# An antibody Fv against the chaperone NapD

The target was NapD from an unclassified member of the Desulfobacteraceae, a chaperone associated with periplasmic nitrate reductase. All structures and binding outcomes here were computed, not measured.

Target sequence: MPIGGFVVNAQPEFVNEVAGELSDIDDVEVYGFDEKGNIVAVIDSESSTIMEAQVKKIEGLDSVLTVGVAYLHAEDEVEKIENGELVIDNPFQNRKKH

Starting heavy and light chains: VH: EVQLQESGPSLVKPSQTLSLTCSVTGDSIIFKQWSWIRKFPGNKLEYMGYISFDGSAYYHPSLKSRISITRDTSKNQHYLQLSSVTTEDTATYYCANILQAYWGEGTLVTVSA VL: DIVLTQSPATLSVTPGDSVSLSCRASQSISKVLHWYQQKSHESPRLLIKYAKKSVSGIPSRFSGSGSGTDFTLSINSVETEDFGMYFCQQMKSLPYTFGGGTKLEIK

The two are predicted to dock like this:
């Protein structure tokens, strides 16, 4: 099952409401937010098609300005991360690409 | 299962700095938001602040001049420092991930001469 | 700061009763209100998030309602394990604040 990390940018005054709306979407977990309106959301879905559908739902929410991809891992990459064979950087602190 | 555990001194003298550690097991702190909350005698709760996914922190305005919340992602820990304490800082201190409903057991800190 | 006023301060009931606890905000907090239970010598336990959303592992007898300034936590058929303190918390506006609590006690 693929997993993706996303930064959802919302209007700052609505960030907490948007976080609640995100948590209602299947396969979406909210990890945190800041006062600038950035929300970290992780989607762990059955397929890439389902993941794209969930991203579209998020993009359609009131007060959501943008949705950016922070990372995206296919099912085999997820197994490697869990086994320690692939190490990912924190994409939200200092973005680095592999 | 995710577990949070506060650690630090239970007794601190006035004017000193209160330092607490929250150790997180069963999950990584890197991508998440972590909070400190305290409960005063008399059952009054105060949200002290948080550290977010990018390492930025928010502090309650009444504490802003003397509070620091930091983290060490390699140790999977986050920290509270509260300087210049008085007896009014006597409370039970909790670390928490509010968004995911994880709370530590709490640690009573008494500020006394 | 947004003030949350909880009422009643104490609610005495018999197991099996159904009860409602009130939380009123000094200004609109939309739906960004959370309910906690705290028993003696325990940490707070999240019961309801965003006014009415269920939390995994919480019995279905707990439910929440309201939006704006008036919020209610309902407990359908109180059980002996439900006695303790109940707090509401707003996270709409910084600084985040808690209500003063309602004590649910055996009659």
């Amino acid at each position: 099952m693929p997993i993706g990390g996303f930064v959802v940018n919302a209007q700052p005054e609505f960030v907490n409401e948007v976080a609640g709306e995100l948590s209602d979407i299947d396969d979406v977990e909210v990890y945190g937010f800041d006062e600038k309106g950035n929300i970290v959301a992780v989607i762990d879905s059955e397929s890439s098609t389902i993941m794209e559908a969930q991203v579209k739902k998020i993009e359609g929410l009131d007060s959501v300005l943008t949705v950016g991809v922070a990372y995206l891992h296919a099912e085999d990459e997820v197994e490697k991360i869990e086994n320690g064979e692939l190490v990912i950087d924190n994409p939200f602190q200092n973005r680095k690409k592999h | 299962e995710v577990q949070l555990q506060e650690s630090g001194p239970s007794l601190v003298k006035p004017s000193q700095t209160l330092s607490l550690t929250c150790s997180v097991t069963g999950d990584s702190i890197i991508f998440k938001q972590w909070s400190w909350i305290r409960k005063f005698p008399g059952n009054k709760l105060e949200y002290m602040g948080y550290i977010s996914f990018d390492g930025s922190a928010y502090y309650h305005p009444s504490l802003k001049s003397r509070i620091s919340i930091t983290r060490d992602t390699s140790k999977n820990q986050h920290y509270l420092q509260l300087s210049s304490v008085t007896t009014e800082d006597t409370a039970t201190y909790y670390c928490a991930n509010i968004l995911q409903a994880y709370w530590g057991e709490g640690t009573l800190v008494t500020v006394s001469a | 700061d947004i003030v949350l006023t909880q009422s009643p301060a104490t609610l005495s009931v018999t197991p099996g009763d159904s009860v409602s606890l009130s939380c009123r905000a000094s200004q609109s907090i939309s739906k960004v209100l959370h309910w906690y239970q705290q028993k003696s010598h325990e940490s707070p336990r999240l019961l309801i998030k965003y006014a009415k959303k269920s939390v995994s592992g919480i019995p279905s007898r707990f439910s929440g309602s309201g939006s704006g300034t008036d919020f209610t936590l309902s407990i359908n058929s109180v059980e002996t394990e439900d006695f303790g303190m109940y707090f509401c918390q707003q996270m709409k506006s910084l600084p985040y604040t808690f209500g003063g609590g309602t004590k649910l006690e055996i009659k």

Numbering is sequential along each chain. The site on NapD comprised a helix from Asn16 to Asp24, a strand from Glu29 to Phe33, the loop after it, and a C-terminal loop around Phe92. Each variant was built on the running best and compared with it.

## The C-terminal loop, strand and helix

Heavy-chain Phe31→Leu, in CDR-H1, came out level in the prediction. The phenylalanine had rested against target Tyr31, Ile88, Pro91 and Phe92. Leucine kept Tyr31 and Phe92 and exchanged the others for Tyr71 and Asn90, suggesting that this hydrophobic patch did not require a ring. The starting design remained the running best.

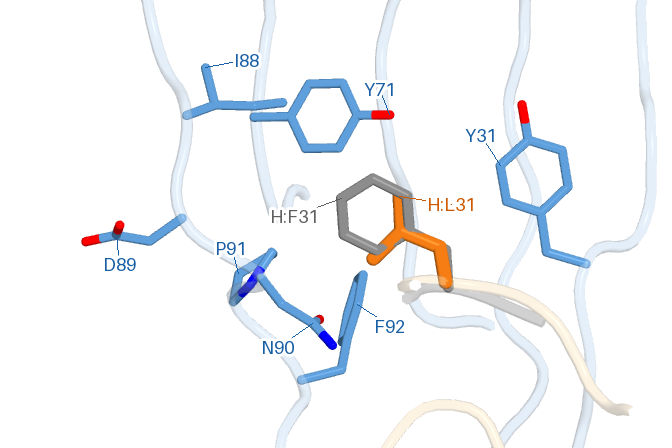
Heavy-chain Phe31→Leu near target Tyr31, Pro91 and Phe92, with the old side chain gray, the new one orange and target residues blue. Throughout, dashed lines are the polar contacts of just the one model drawn; the text follows the consensus of the predictions, so the two can differ.

Heavy-chain Tyr50→Lys and Leu99→Asn together made no difference to the prediction and were not kept. In CDR-H2, the tyrosine had only grazed target Phe33, Asp34 and Glu35, whereas lysine formed a salt bridge with Glu35. In CDR-H3, asparagine retained leucine's contact with target Gly32 but lost Phe33, which light-chain Met91 picked up. Gains and losses may have cancelled.

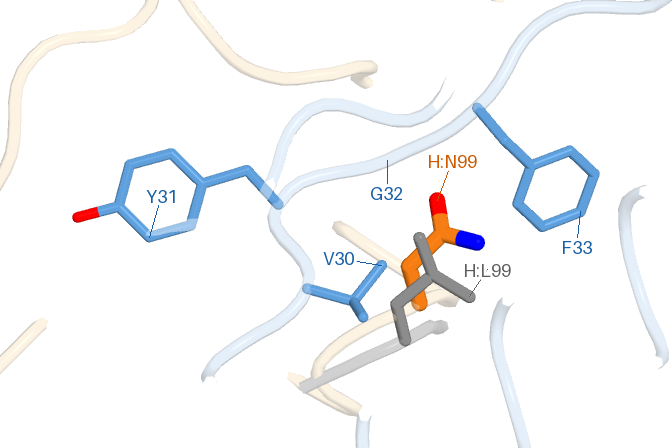
Heavy-chain Leu99→Asn beside target Gly32 and Phe33.

With light-chain Ser30→His, in CDR-L1, the prediction was again level, and serine stayed. It had scarcely reached target Glu17; histidine hydrogen-bonded to that residue and lay against Phe14. Those added contacts brought no evident benefit.

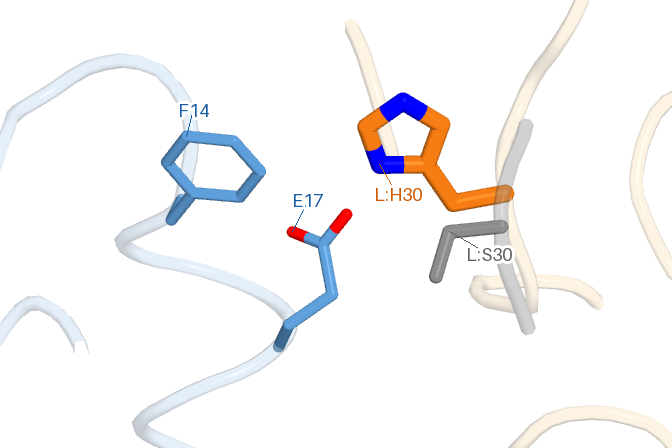
Light-chain Ser30→His beside target Phe14 and Glu17.

## Around the strand and its neighboring loops

Heavy-chain Asp54→Tyr, in CDR-H2, came out behind in the prediction and was dropped. The aspartate had sat near the like charge of target Asp34. Tyrosine removed that apparent repulsion but only brushed Asp34, Asn38, Phe92 and Gln93, so its bulk may have found no snug place.

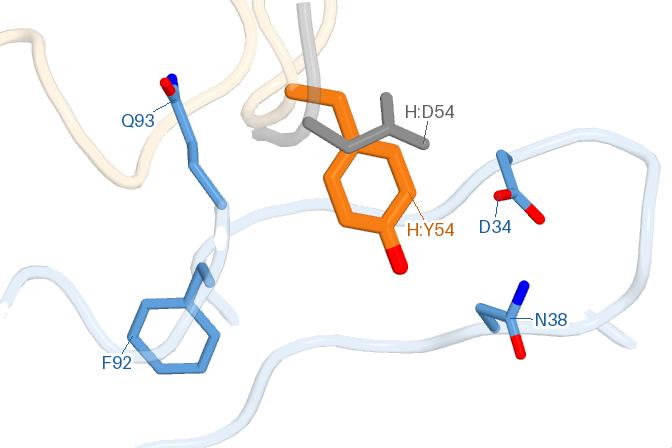
Heavy-chain Asp54→Tyr near target Asp34, Asn38, Phe92 and Gln93.

The prediction put light-chain Tyr96→Thr, in CDR-L3, behind as well, so tyrosine was retained. It had made only glancing contact with target Asn16 and Phe33, but threonine made no lasting contact at all. The ring's reach, or its support of neighboring loops, may have mattered.

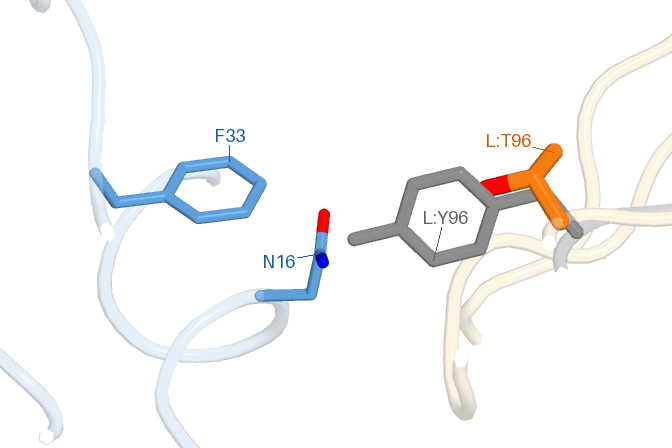
Light-chain Tyr96→Thr near target Asn16 and Phe33.

Heavy-chain Ile30→Arg, in CDR-H1, drew level in the prediction and was not adopted. Isoleucine had just skimmed target Asn90. Arginine lay along Asp89 and Asn90 and hydrogen-bonded to Asn90 through its own backbone, but formed no salt bridge with the aspartate.

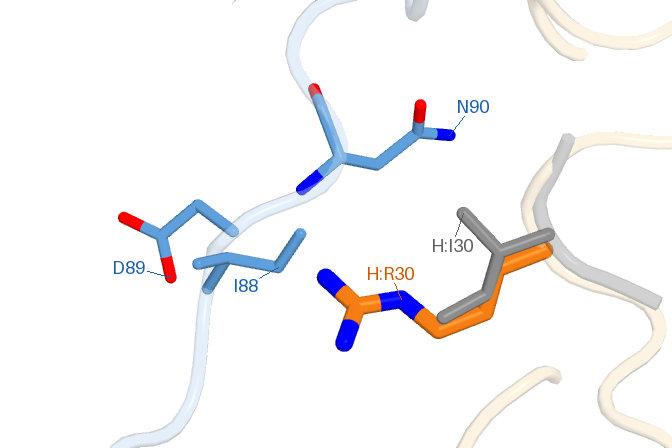
Heavy-chain Ile30→Arg beside target Asp89 and Asn90.

## CDR-L2 and the loops facing the strand and helix

Light-chain Val55→Ile, in CDR-L2, came out ahead in the prediction and became the running best. Neither side chain made steady contact with NapD. Elsewhere, heavy-chain Tyr50 settled against target Phe33 and heavy-chain Gln100 hydrogen-bonded to the Val30 backbone, while heavy-chain Leu99 lost Gly32. The effect was presumably indirect; the contacts did not reveal its cause.

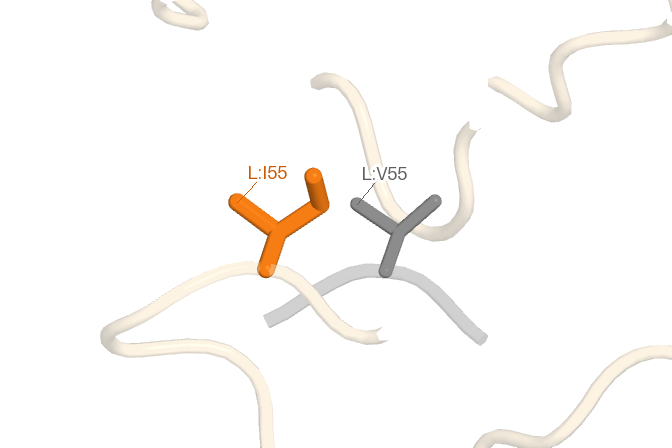
Light-chain Val55→Ile, with no target residue near enough to be drawn.

Heavy-chain Leu99→Arg with light-chain Ser30→Lys fell far behind in the prediction and was discarded. Leucine had touched target Phe33 and serine Glu17, but the variant could not be reliably placed on NapD. Burying a charge against the nonpolar strand surface was a plausible cost, though neither replacement was tested alone.

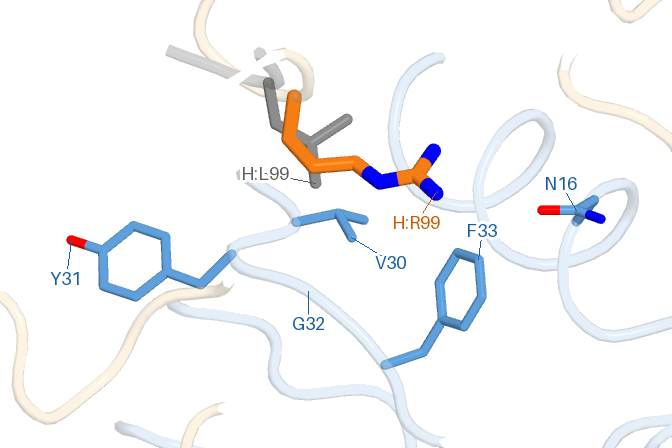
Heavy-chain Leu99→Arg near target Asn16 and the strand from Val30 to Phe33.

Heavy-chain Ser52→Thr, in CDR-H2, moved ahead in the prediction and was carried forward. Serine had hydrogen-bonded to the backbone of target Phe33. Threonine preserved that bond and added packing against the same residue, probably because its methyl group supplied nonpolar surface without displacing the hydroxyl.

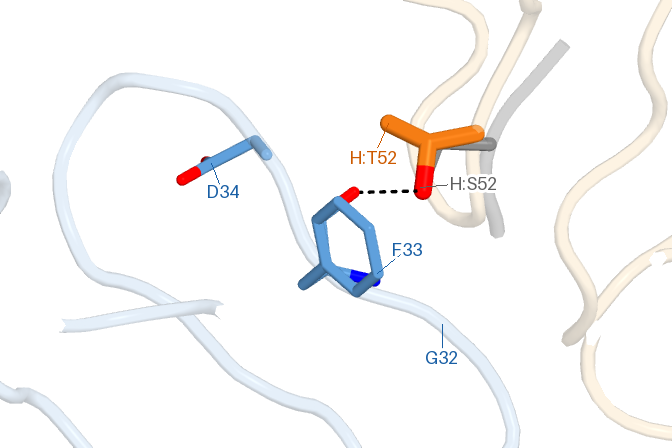
Heavy-chain Ser52→Thr beside target Gly32, Phe33 and Asp34.

## CDR-H2 and the third loops of both chains

Combining heavy-chain Asp54→Thr with light-chain Tyr96→Leu left the design far behind in the prediction, and neither was kept. In the running best, the aspartate's backbone had hydrogen-bonded to target Asn94, and the tyrosine to Asn16 and Glu35. Neither new residue held a steady contact, and heavy-chain packing on target Tyr31 and Phe33 also diminished. Leucine could not supply tyrosine's hydroxyl, but the loss could not be assigned to one replacement.

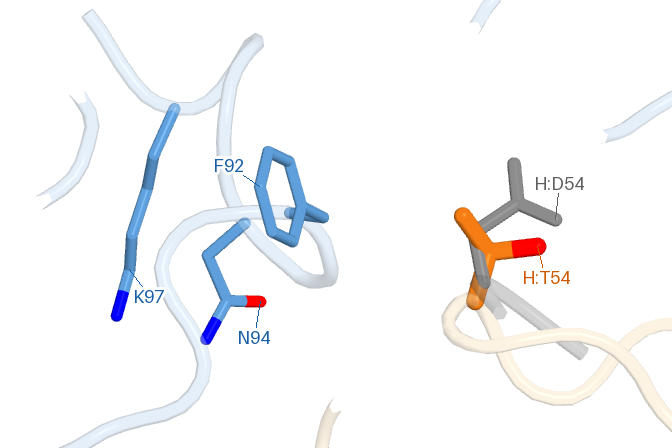
Heavy-chain Asp54→Thr near target Phe92, Asn94 and Lys97.

Light-chain Lys92→Tyr, in CDR-L3, finished level in the prediction, so lysine remained. Its hydrogen bond to the backbone of target Glu13 disappeared, while the bond from the binder's backbone to Asn16 survived. That interaction needed no particular side chain, which may explain the tolerance.

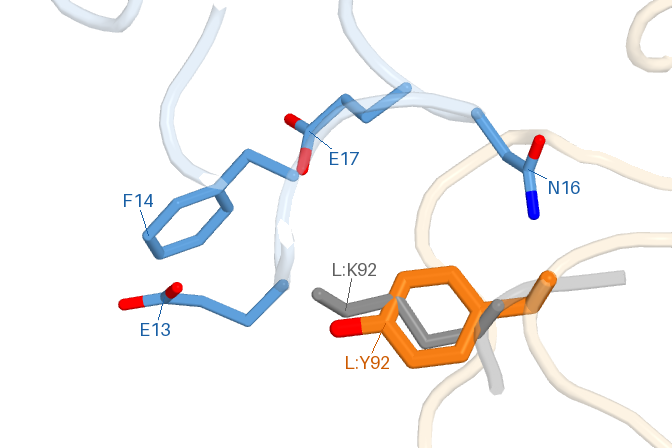
Light-chain Lys92→Tyr near target Glu13, Asn16 and Glu17.

The variant with heavy-chain Thr52→Asn and Gln100→Met came out behind in the prediction and was set aside. Threonine's hold on target Phe33 vanished, as did glutamine's hydrogen bonds to Glu29 and the Val30 backbone; neither new residue engaged NapD steadily. Heavy-chain Lys32 gained a salt bridge with Glu29, but heavy-chain Gln33 and Tyr50 stopped packing against Phe33. Either replacement could have loosened the fit along the strand.

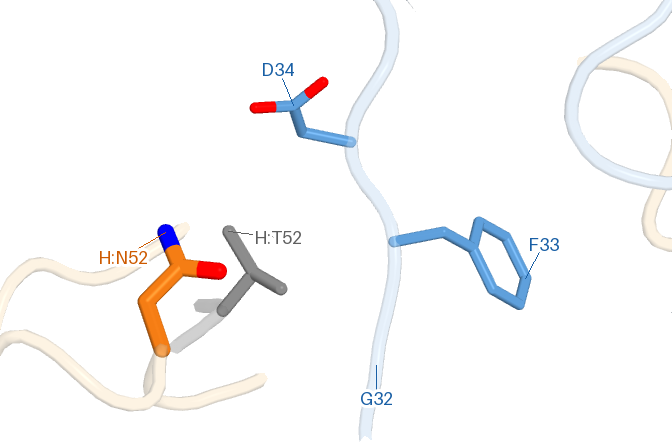
Heavy-chain Thr52→Asn beside target Gly32, Phe33 and Asp34.

## Between the helix and strand, and along the strand's edge

Heavy-chain Leu99→Phe together with light-chain Met91→Glu came out ahead in the prediction, and both entered the running best. Leucine had contacted target Phe33; phenylalanine instead spanned Ala19 on the helix and Val30 on the strand. In CDR-L3, glutamate kept methionine's backbone hydrogen bond to target Asn16. Heavy-chain Ile98 gained contact with Val30 and Gly32, and heavy-chain Lys32 paired with Glu29 as heavy-chain Gln100 released it. Fuller hydrophobic packing was a plausible explanation, although the two replacements' contributions were not separated.

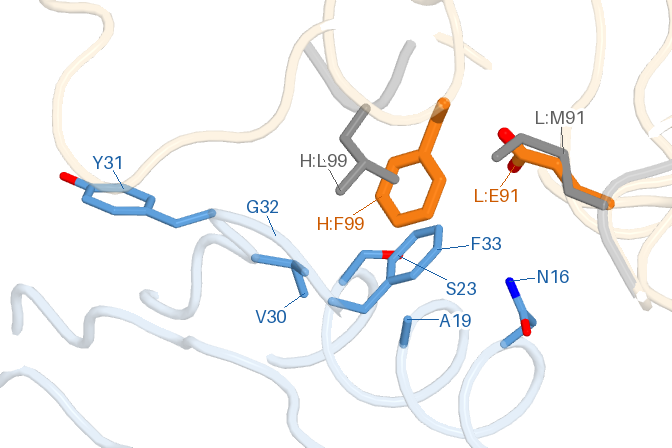
Heavy-chain Leu99→Phe and light-chain Met91→Glu near target Asn16, Ala19, Val30 and Phe33.

Heavy-chain Gln33→Met, in CDR-H1, stayed level in the prediction and was not taken up. Methionine kept the backbone-to-backbone hydrogen bond with target Tyr31 and the packing against Gly32 and Phe33, but lost glutamine's bond to the Phe33 backbone. That side-chain bond therefore seemed dispensable.

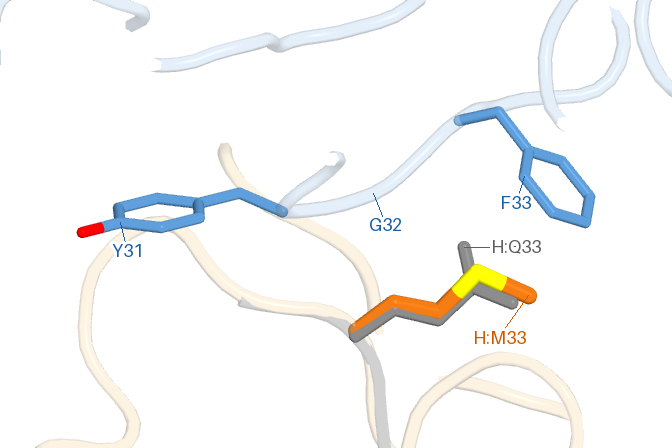
Heavy-chain Gln33→Met beside target Tyr31, Gly32 and Phe33.

Heavy-chain Phe31→Val and Tyr58→Gln together came out behind in the prediction and were dropped. Phenylalanine had covered target Tyr31, Asn90, Pro91 and Phe92, while valine reached only Tyr31. In CDR-H2, glutamine hydrogen-bonded to target Glu35 but lost tyrosine's contact with Asp34, and light-chain Leu94 and Tyr96 both let go of Glu35. Valine may have been too short where leucine had sufficed, though the glutamine could equally have been responsible.

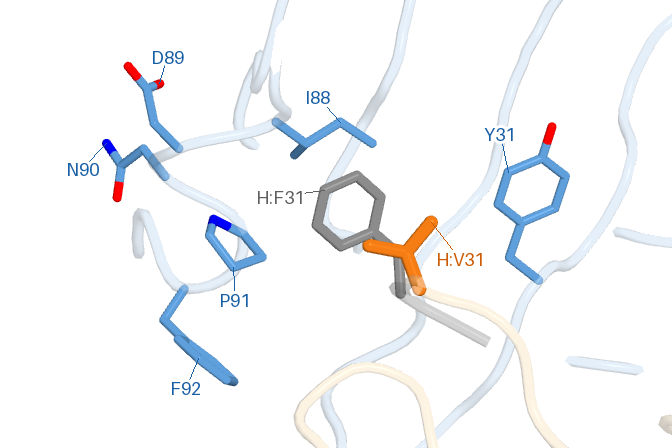
Heavy-chain Phe31→Val near target Tyr31, Asn90, Pro91 and Phe92.

## The resulting complex

The best design overall carried heavy-chain Ser52→Thr and Leu99→Phe with light-chain Val55→Ile and Met91→Glu. It came out far ahead of the start in the prediction, with a confidently modelled interface.

Final heavy and light chains: VH: EVQLQESGPSLVKPSQTLSLTCSVTGDSIIFKQWSWIRKFPGNKLEYMGYITFDGSAYYHPSLKSRISITRDTSKNQHYLQLSSVTTEDTATYYCANIFQAYWGEGTLVTVSA VL: DIVLTQSPATLSVTPGDSVSLSCRASQSISKVLHWYQQKSHESPRLLIKYAKKSISGIPSRFSGSGSGTDFTLSINSVETEDFGMYFCQQEKSLPYTFGGGTKLEIK

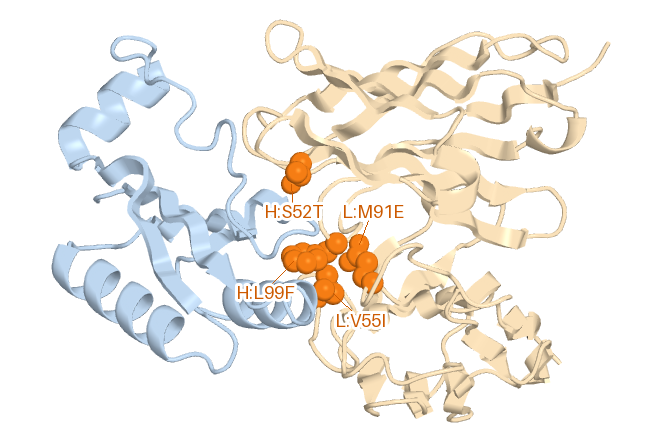
The whole final complex, with NapD pale blue, the Fv pale orange and side chains that differ from the start as orange spheres.

## What NapD wants from a binder

The predictions favored a close fit along the target's Glu29–Phe33 strand. Heavy-chain position 33 paired with it through the backbone and accepted glutamine or methionine. Position 52 did best with threonine, which offered a small hydroxyl-bearing side chain for the Phe33 backbone. Heavy-chain Ile98 and Phe99 covered the nonpolar surface around target Val30, with Phe99 favored in combination with light-chain Glu91. Heavy-chain position 31 suited phenylalanine or leucine against target Tyr31 and Phe92. Heavy-chain Phe53 made broad contacts nearby but was never varied.

The light chain held the helix. Its Tyr50 and the backbone of its position 91 hydrogen-bonded to target Asn16, while its Lys53 and Lys92 paired with Asp24 and Glu17, although Lys92 was replaceable. The predictions also preferred tyrosine at light-chain 96, within reach of target Glu35, and isoleucine at light-chain 55, away from the contact surface.

They argued against shortening light-chain Tyr96 or replacing heavy-chain Asp54 with tyrosine merely to remove a like charge. Heavy-chain Arg99, Asn52, Thr54, Val31, Gln58 and Met100 and light-chain Lys30 warranted caution, though each fell behind only as part of a pair. Extra contacts at the rim, from position 30 of either chain, brought no predicted gain.